Substitutions in a minibinder against MraZ

The target is the bacterial transcriptional regulator MraZ.

Target sequence: MGYSGQLTYTIDNDNRLLIPAKLRNHLFVDGEKGRVTITRGFDRNIIIFNQSQWKAFEESLYKYPRKGDYRKIINWFIGSSETVDVDSQGRIKIPEFLLKEFEIKKHVVITKDKNALLLWDPDIYAEYVKTVRKDFEKIVDEMEMDF

Starting binder: SSSPVLSYKEKLRAFRELLKSYKREVKSAYKAAKKNGESKEDIKAILKLITKIFIFLLKDFVEDLFGGNDPYGDIFINDLIDLMDRKVDKLVER

Backbone model:
Amino acid sequence: MGYSGQLTYTIDNDNRLLIPAKLRNHLFVDGEKGRVTITRGFDRNIIIFNQSQWKAFEESLYKYPRKGDYRKIINWFIGSSETVDVDSQGRIKIPEFLLKEFEIKKHVVITKDKNALLLWDPDIYAEYVKTVRKDFEKIVDEMEMDF
Amino acid sequence: SSSPVLSYKEKLRAFRELLKSYKREVKSAYKAAKKNGESKEDIKAILKLITKIFIFLLKDFVEDLFGGNDPYGDIFINDLIDLMDRKVDKLVER
């Protein structure tokens, strides 16, 4: 239990994940319905958006400069998205293709990103944290530079 | 908040730009205060205030990188605060 929110959670045989009440409260602010949009994340993870955050994200994709790989970006996020209800027990069904793509089997790490939640394979998340720590050590070393 | 979710690489780039801006602000404030003949004590106070403002902004970036109340984020912030304070003290004592 080394991290805040470092707990692993279990995906059942029907690809459903129970989202703990604390994380549901983070995901759903007052007035939000129990619906989420699940899609590919940026960093070998899955993103779970509430309705308002998905709407804003989707709008931002259409407003972004039409340079580079615009069609790949749209296909990456919108083409893989699925909107589902949170059931009466607080569970969501995660599309199997997303679990397979990001190597998520039985156990998952859940992290926060604004009002969204990110799902990670535990080993992939551990590597992500190691990468972030290394990059920040380099930044600290760079801060040793003269003002 | 409806701020867009960004990739790690984009977040890291924004964080580096914030640090660059901090260094420029500190150097500019130091030069101006020294030219005005401010005491070392007053210069240090000015620079520490600038540092507190940037630490507040840096906490937002750490939250984005580690997903909230991650213990690595807290350790990093404390290390960075100590480093920034040491840099300000060293600059003023030159």

All structures and binding effects described here are computer predictions, not measurements.

The first variant changes Phe76 to Tyr, Leu83 to Thr and Lys87 to Gly, all in binder helix 3. Predicted binding is improved, and it becomes the parent. Tyr76 still rests against target Phe136 and trades contact with target Val140 for packing and a hydrogen bond with Arg133, a pairing that suits a ring with a polar tip. Thr83 loses target Met143, while binder Lys90 takes over the salt bridge from Lys87 to target Glu144. No single substitution can be credited.

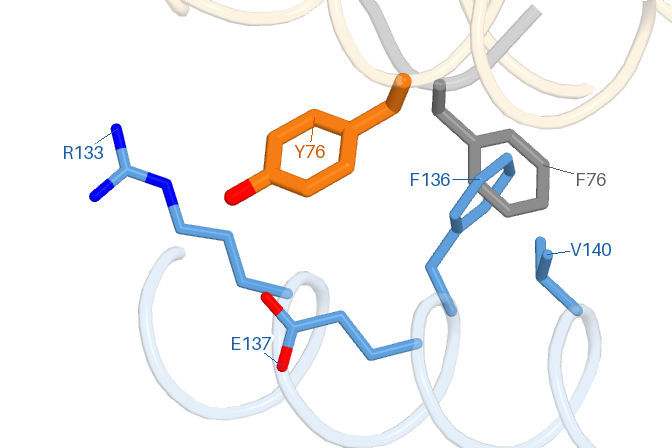
Phe76 to Tyr beside target Arg133, Phe136 and Val140, with the old side chain gray, the new one orange and target residues blue. The close-ups each come from a single predicted structure, whose polar contacts are dashed; a bond that most other predictions lack is treated as absent in the text.

Next come Tyr8 to Phe in helix 1 and Arg94 to His at the C-terminus. This variant is predicted to bind more weakly, so the parent stays. Phe8 keeps the packing against target Tyr128, Thr131 and Val132 but has no hydroxyl to hydrogen bond with target Asp135. That bond is the likelier cost, since Arg94 only grazes target Phe147 in the parent.

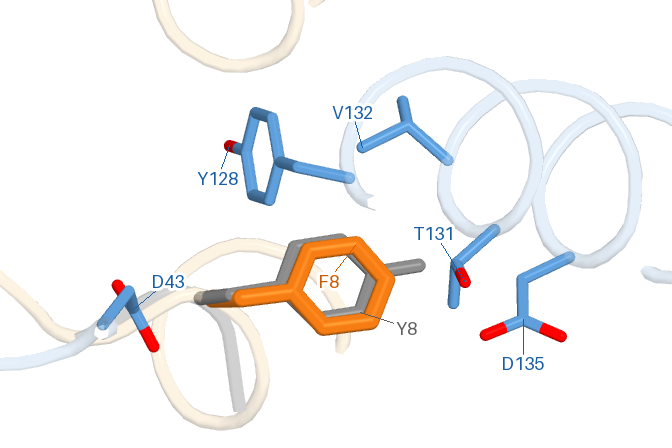
Tyr8 to Phe among target Asp43, Tyr128, Thr131, Val132 and Asp135.

Tyr8 to Asp, with Lys90 to Asn in helix 3, is predicted to weaken binding greatly and is dropped. No reliable bound arrangement emerges. Judging from the parent, Asp8 would remove a well-packed ring and put negative charge near target Asp135, while Asn90 could not form the salt bridge to target Glu144.

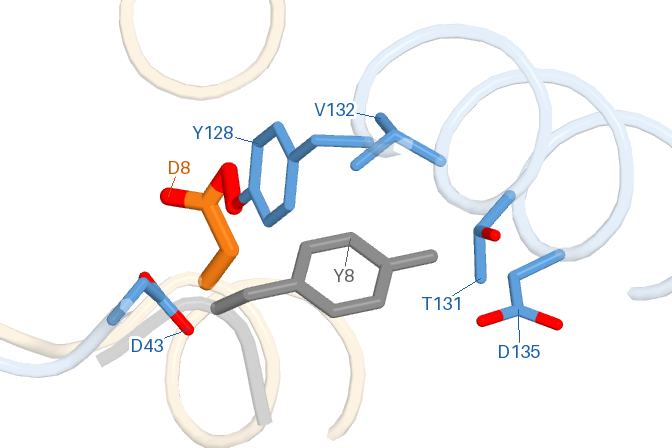
Tyr8 to Asp, with target Asp43, Tyr128, Thr131, Val132 and Asp135.

In the N-terminal loop, Ser3 to Asn and Pro4 to Leu are predicted to strengthen binding, and both are kept. Pro4 has no lasting contact, whereas Leu4 reaches target Ala56 and Ser60. Position 3 remains at the fringe, so the added nonpolar packing is the more plausible cause.

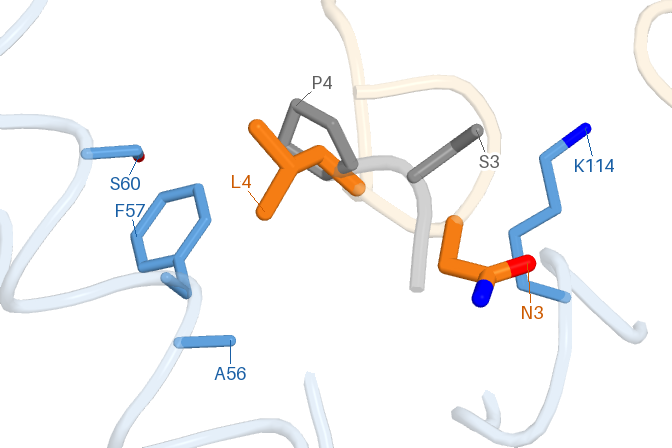
Pro4 to Leu and Ser3 to Asn near target Ala56, Phe57, Ser60 and Lys114.

With Leu12 to Phe in helix 1, Tyr76 to His and Arg94 to Phe, predicted binding is essentially unchanged, and the parent is retained. Phe12 meets target Asp135 and Ile139 just as leucine does. His76, another polar ring, preserves the hydrogen bond to target Arg133 and the packing against Phe136. Phe94 gives up a hydrogen bond to the backbone of target Phe147.

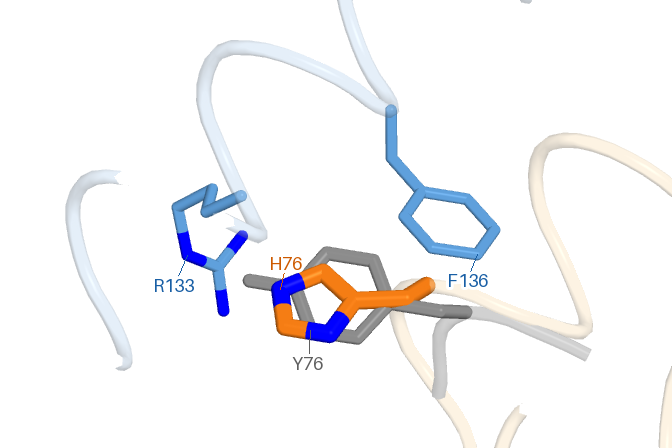
Tyr76 to His beside target Arg133 and Phe136.

Along helix 1, the next variant combines Tyr8 to Phe, Leu19 to Asp and Tyr22 to His. Predicted binding is sharply reduced, and none is kept. Position 8 again loses its hydrogen bond to target Asp135. Asp19 sets a carboxylate against target Met143 where leucine offers a nonpolar surface, probably a further penalty. His22 makes fuller contact with target Phe147 without rescuing the variant.

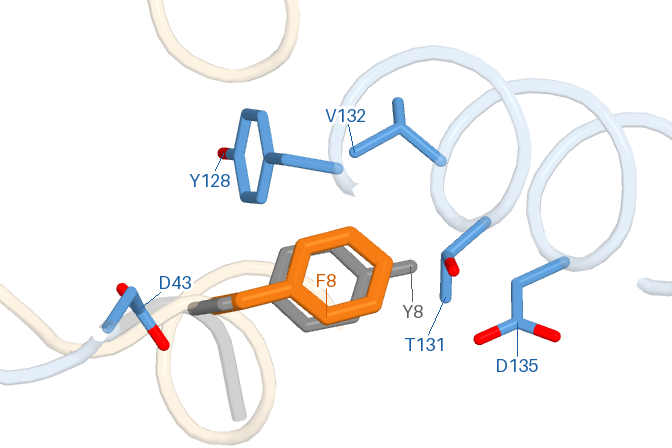
Tyr8 to Phe, shown with target Asp43, Tyr128, Thr131, Val132 and Asp135.

Phe66 to Tyr in helix 2 and Leu80 to Ile in helix 3 are predicted to diminish binding, leaving the parent in place. Tyr66 keeps its backbone hydrogen bond to target Tyr125 and adds contact with Val129, while Ile80 touches the same target residues as before, Phe136 and Met143. Binder Leu12 loses target Ile139, but the contacts give no clear explanation.

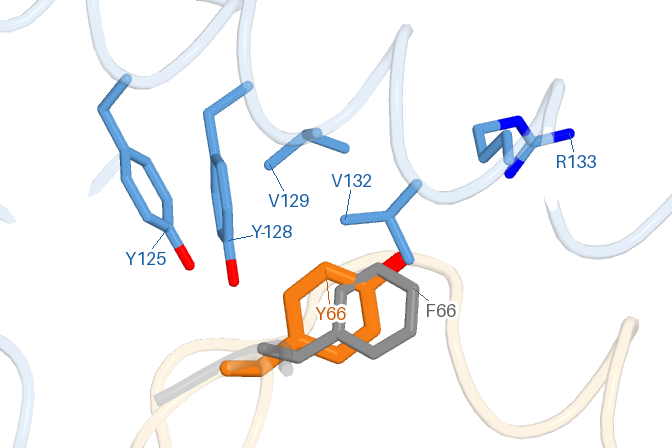
Phe66 to Tyr near target Tyr125, Val129 and Val132.

Another variant carries Tyr8 to Arg, Tyr22 to Phe, Gly67 to Met in the loop after helix 2, and Lys90 to Ala. It is predicted to bind more weakly and is set aside. Arg8 forms a salt bridge with target Asp135, and Met67 reaches a target patch including Leu118 and Trp120. However, backbone hydrogen bonds from position 8 to target Asp43 and from position 67 to target Lys112 disappear, as does the Lys90 salt bridge. These losses may outweigh the new contacts.

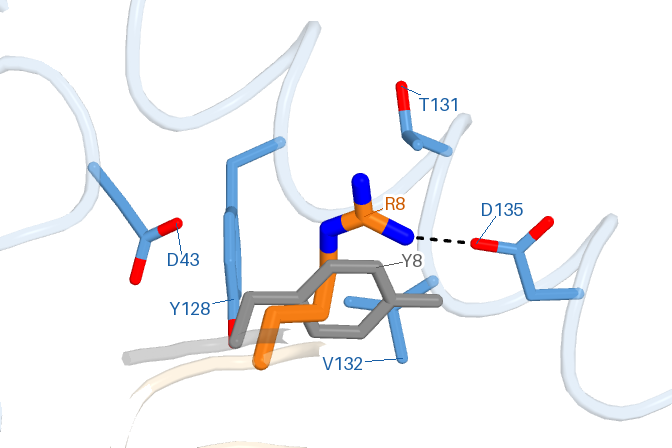
Tyr8 to Arg among target Asp43, Tyr128, Thr131, Val132 and Asp135.

Leu6 to Gln in the N-terminal loop and Lys23 to Leu in helix 1 are predicted to boost binding, giving a new parent. Position 6 goes from glancing contacts to a backbone hydrogen bond with target Asp113. Leu23 gives up a salt bridge to target Asp146 and lies against Met143 as well as Phe147, nonpolar target residues that suit leucine. Either change could be responsible.

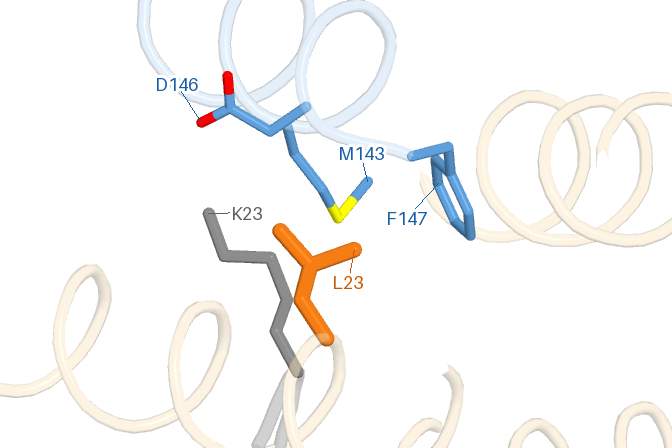
Lys23 to Leu beside target Met143, Asp146 and Phe147.

Ser2 to Asn and Val5 to Pro, both in the N-terminal loop, leave predicted binding about the same and are not adopted. Position 2 only brushes target Lys114 either way. Pro5 holds on to target Phe49 and Asp113 but loses Phe42 and Ile47, while binder Asp64 regains a salt bridge with target Lys114.

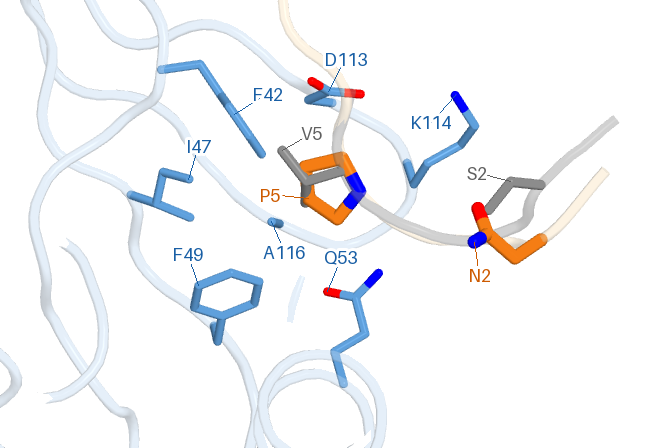
Val5 to Pro and Ser2 to Asn near target Phe42, Ile47, Phe49, Asp113 and Lys114.

Leu23 to Phe is then combined with Pro71 to Glu and Leu80 to Tyr in helix 3. Predicted binding is reduced, and the parent stands. Tyr80 spreads from target Met143 across Phe136, Ile139 and Val140 and hydrogen bonds to the Phe136 backbone. Yet Glu71 loses target Tyr3, binder Gln6 loses its hydrogen bond, and binder Tyr8 sheds some packing. The larger rings may shift how the binder sits.

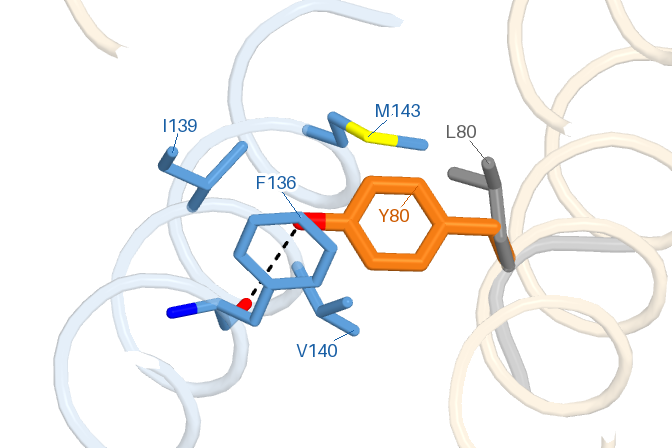
Leu80 to Tyr against target Phe136, Ile139, Val140 and Met143.

A variant with Lys11 to Arg in helix 1 and Tyr76 to Asn is predicted to bind far more weakly and is discarded. Its placement on the target is uncertain. In the parent, Lys11 pairs with target Asp113 and Tyr76 leans on target Arg133 and Phe136. Arginine keeps the charge, so the missing ring is a reasonable suspect, though the two effects are not separated.

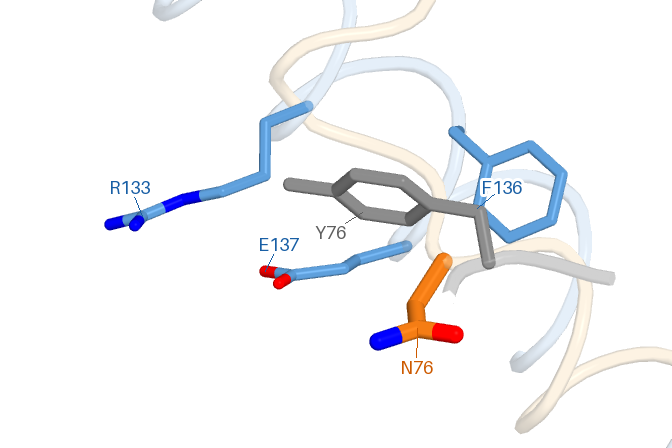
Tyr76 to Asn, overlaid on the parent's pose, with target Arg133, Phe136 and Glu137.

Together, Leu4 to Met, Leu23 to Gln and Phe66 to Tyr are predicted to weaken binding, and they are not kept. Met4 adds contact with target Phe57. Gln23 exchanges packing against target Met143 for a hydrogen bond to its backbone, and binder Leu19 loses that methionine too. Poorer nonpolar cover may matter, but so may Tyr66, which appears in a second setback despite unaltered contacts here.

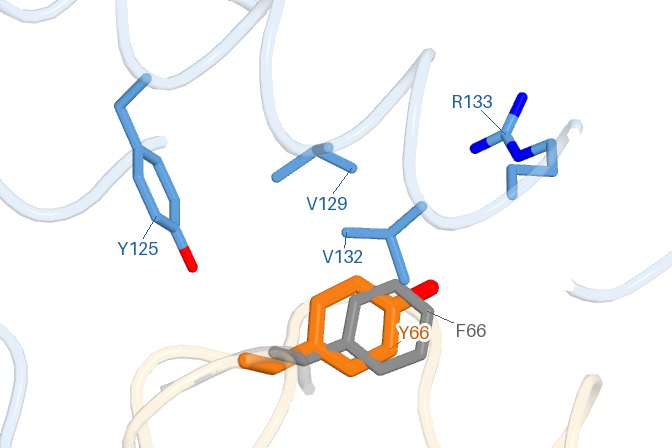
Phe66 to Tyr, with target Tyr125, Val129, Val132 and Arg133.

Val5 to Pro returns alongside Asp64 to Asn in helix 2, Pro71 to Lys and Thr83 to Val. This variant is predicted to bind more tightly and becomes the parent. Val83 keeps threonine's contacts with target Val140, Met143 and Glu144 but presents a wholly nonpolar side chain. Asn64 removes a negative charge near target Asp113, and Lys71 loses the contact with target Tyr3. Since Pro5 earlier belonged to a neutral pair, the gain probably involves the other substitutions.

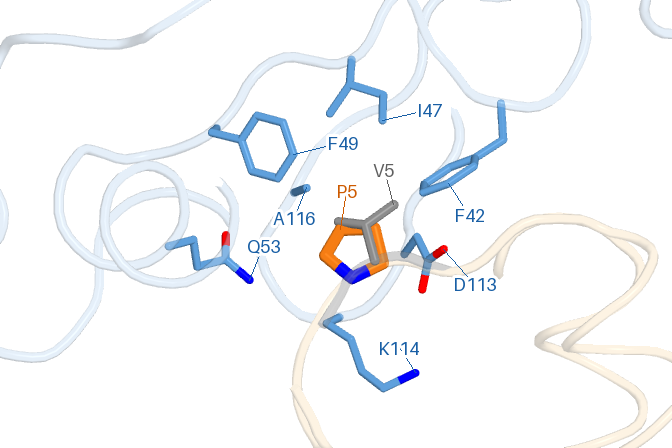
Val5 to Pro near target Phe42, Ile47, Phe49 and Asp113.

Phe15 to Asn and Arg16 to Val in helix 1, together with Asn64 to Val, are predicted to diminish binding severely, so the parent remains. The complex cannot be modelled with confidence. In the parent, Phe15 covers target Phe136 and Ile139, Arg16 forms a salt bridge with target Glu142, and Asn64 hardly meets the target. Losing both the ring and the charge pair is a likely explanation.

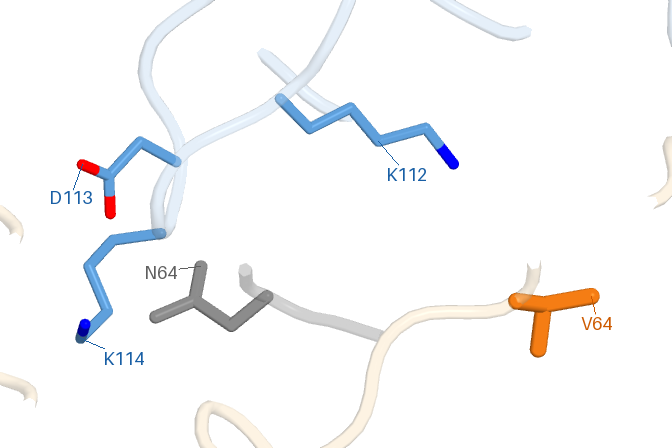
Asn64 to Val, overlaid on the parent's pose, with target Lys112, Asp113 and Lys114.

The best design is that parent, which is predicted to bind far more tightly than the start and has a confidently modelled interface. Its new residues are Asn3, Leu4, Pro5, Gln6, Leu23, Asn64, Lys71, Tyr76, Val83 and Gly87.

Final binder: SSNLPQSYKEKLRAFRELLKSYLREVKSAYKAAKKNGESKEDIKAILKLITKIFIFLLKDFVENLFGGNDKYGDIYINDLIDVMDRGVDKLVER

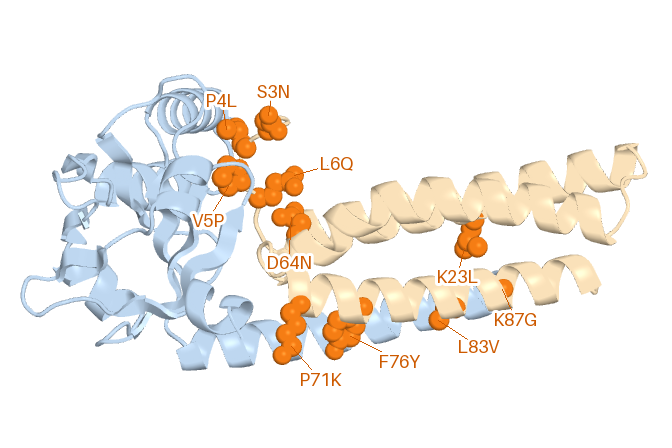
The whole final complex, with the target pale blue, the binder pale orange and side chains that differ from the start as orange spheres.

The predictions favor a binder that covers the target's nonpolar C-terminal stretch, from Phe136 to Phe147, with hydrophobic side chains: here binder Phe15, Leu19, Leu23, Leu80 and Val83. They favor tyrosine at binder position 8, which both packs and hydrogen bonds to target Asp135, and a polar ring at position 76 beside target Arg133. Binder Leu4 extends the packing to target Ala56 and Phe57. The best model also has backbone hydrogen bonds from binder Gln6, Tyr8 and Gly67, and salt bridges from binder Lys11, Arg16 and Arg86 to target Asp113, Glu142 and Glu144, respectively.

The predictions disfavor variants that replace binder Tyr8 or Gly67, strip the rings from positions 15 or 76, put an acid at 19, or carry tyrosine at 66 or 80. These substitutions all come in combinations, so their individual costs are inferred. Extra contacts from a bulkier side chain do not reliably improve predicted binding when existing hydrogen bonds are lost along the way.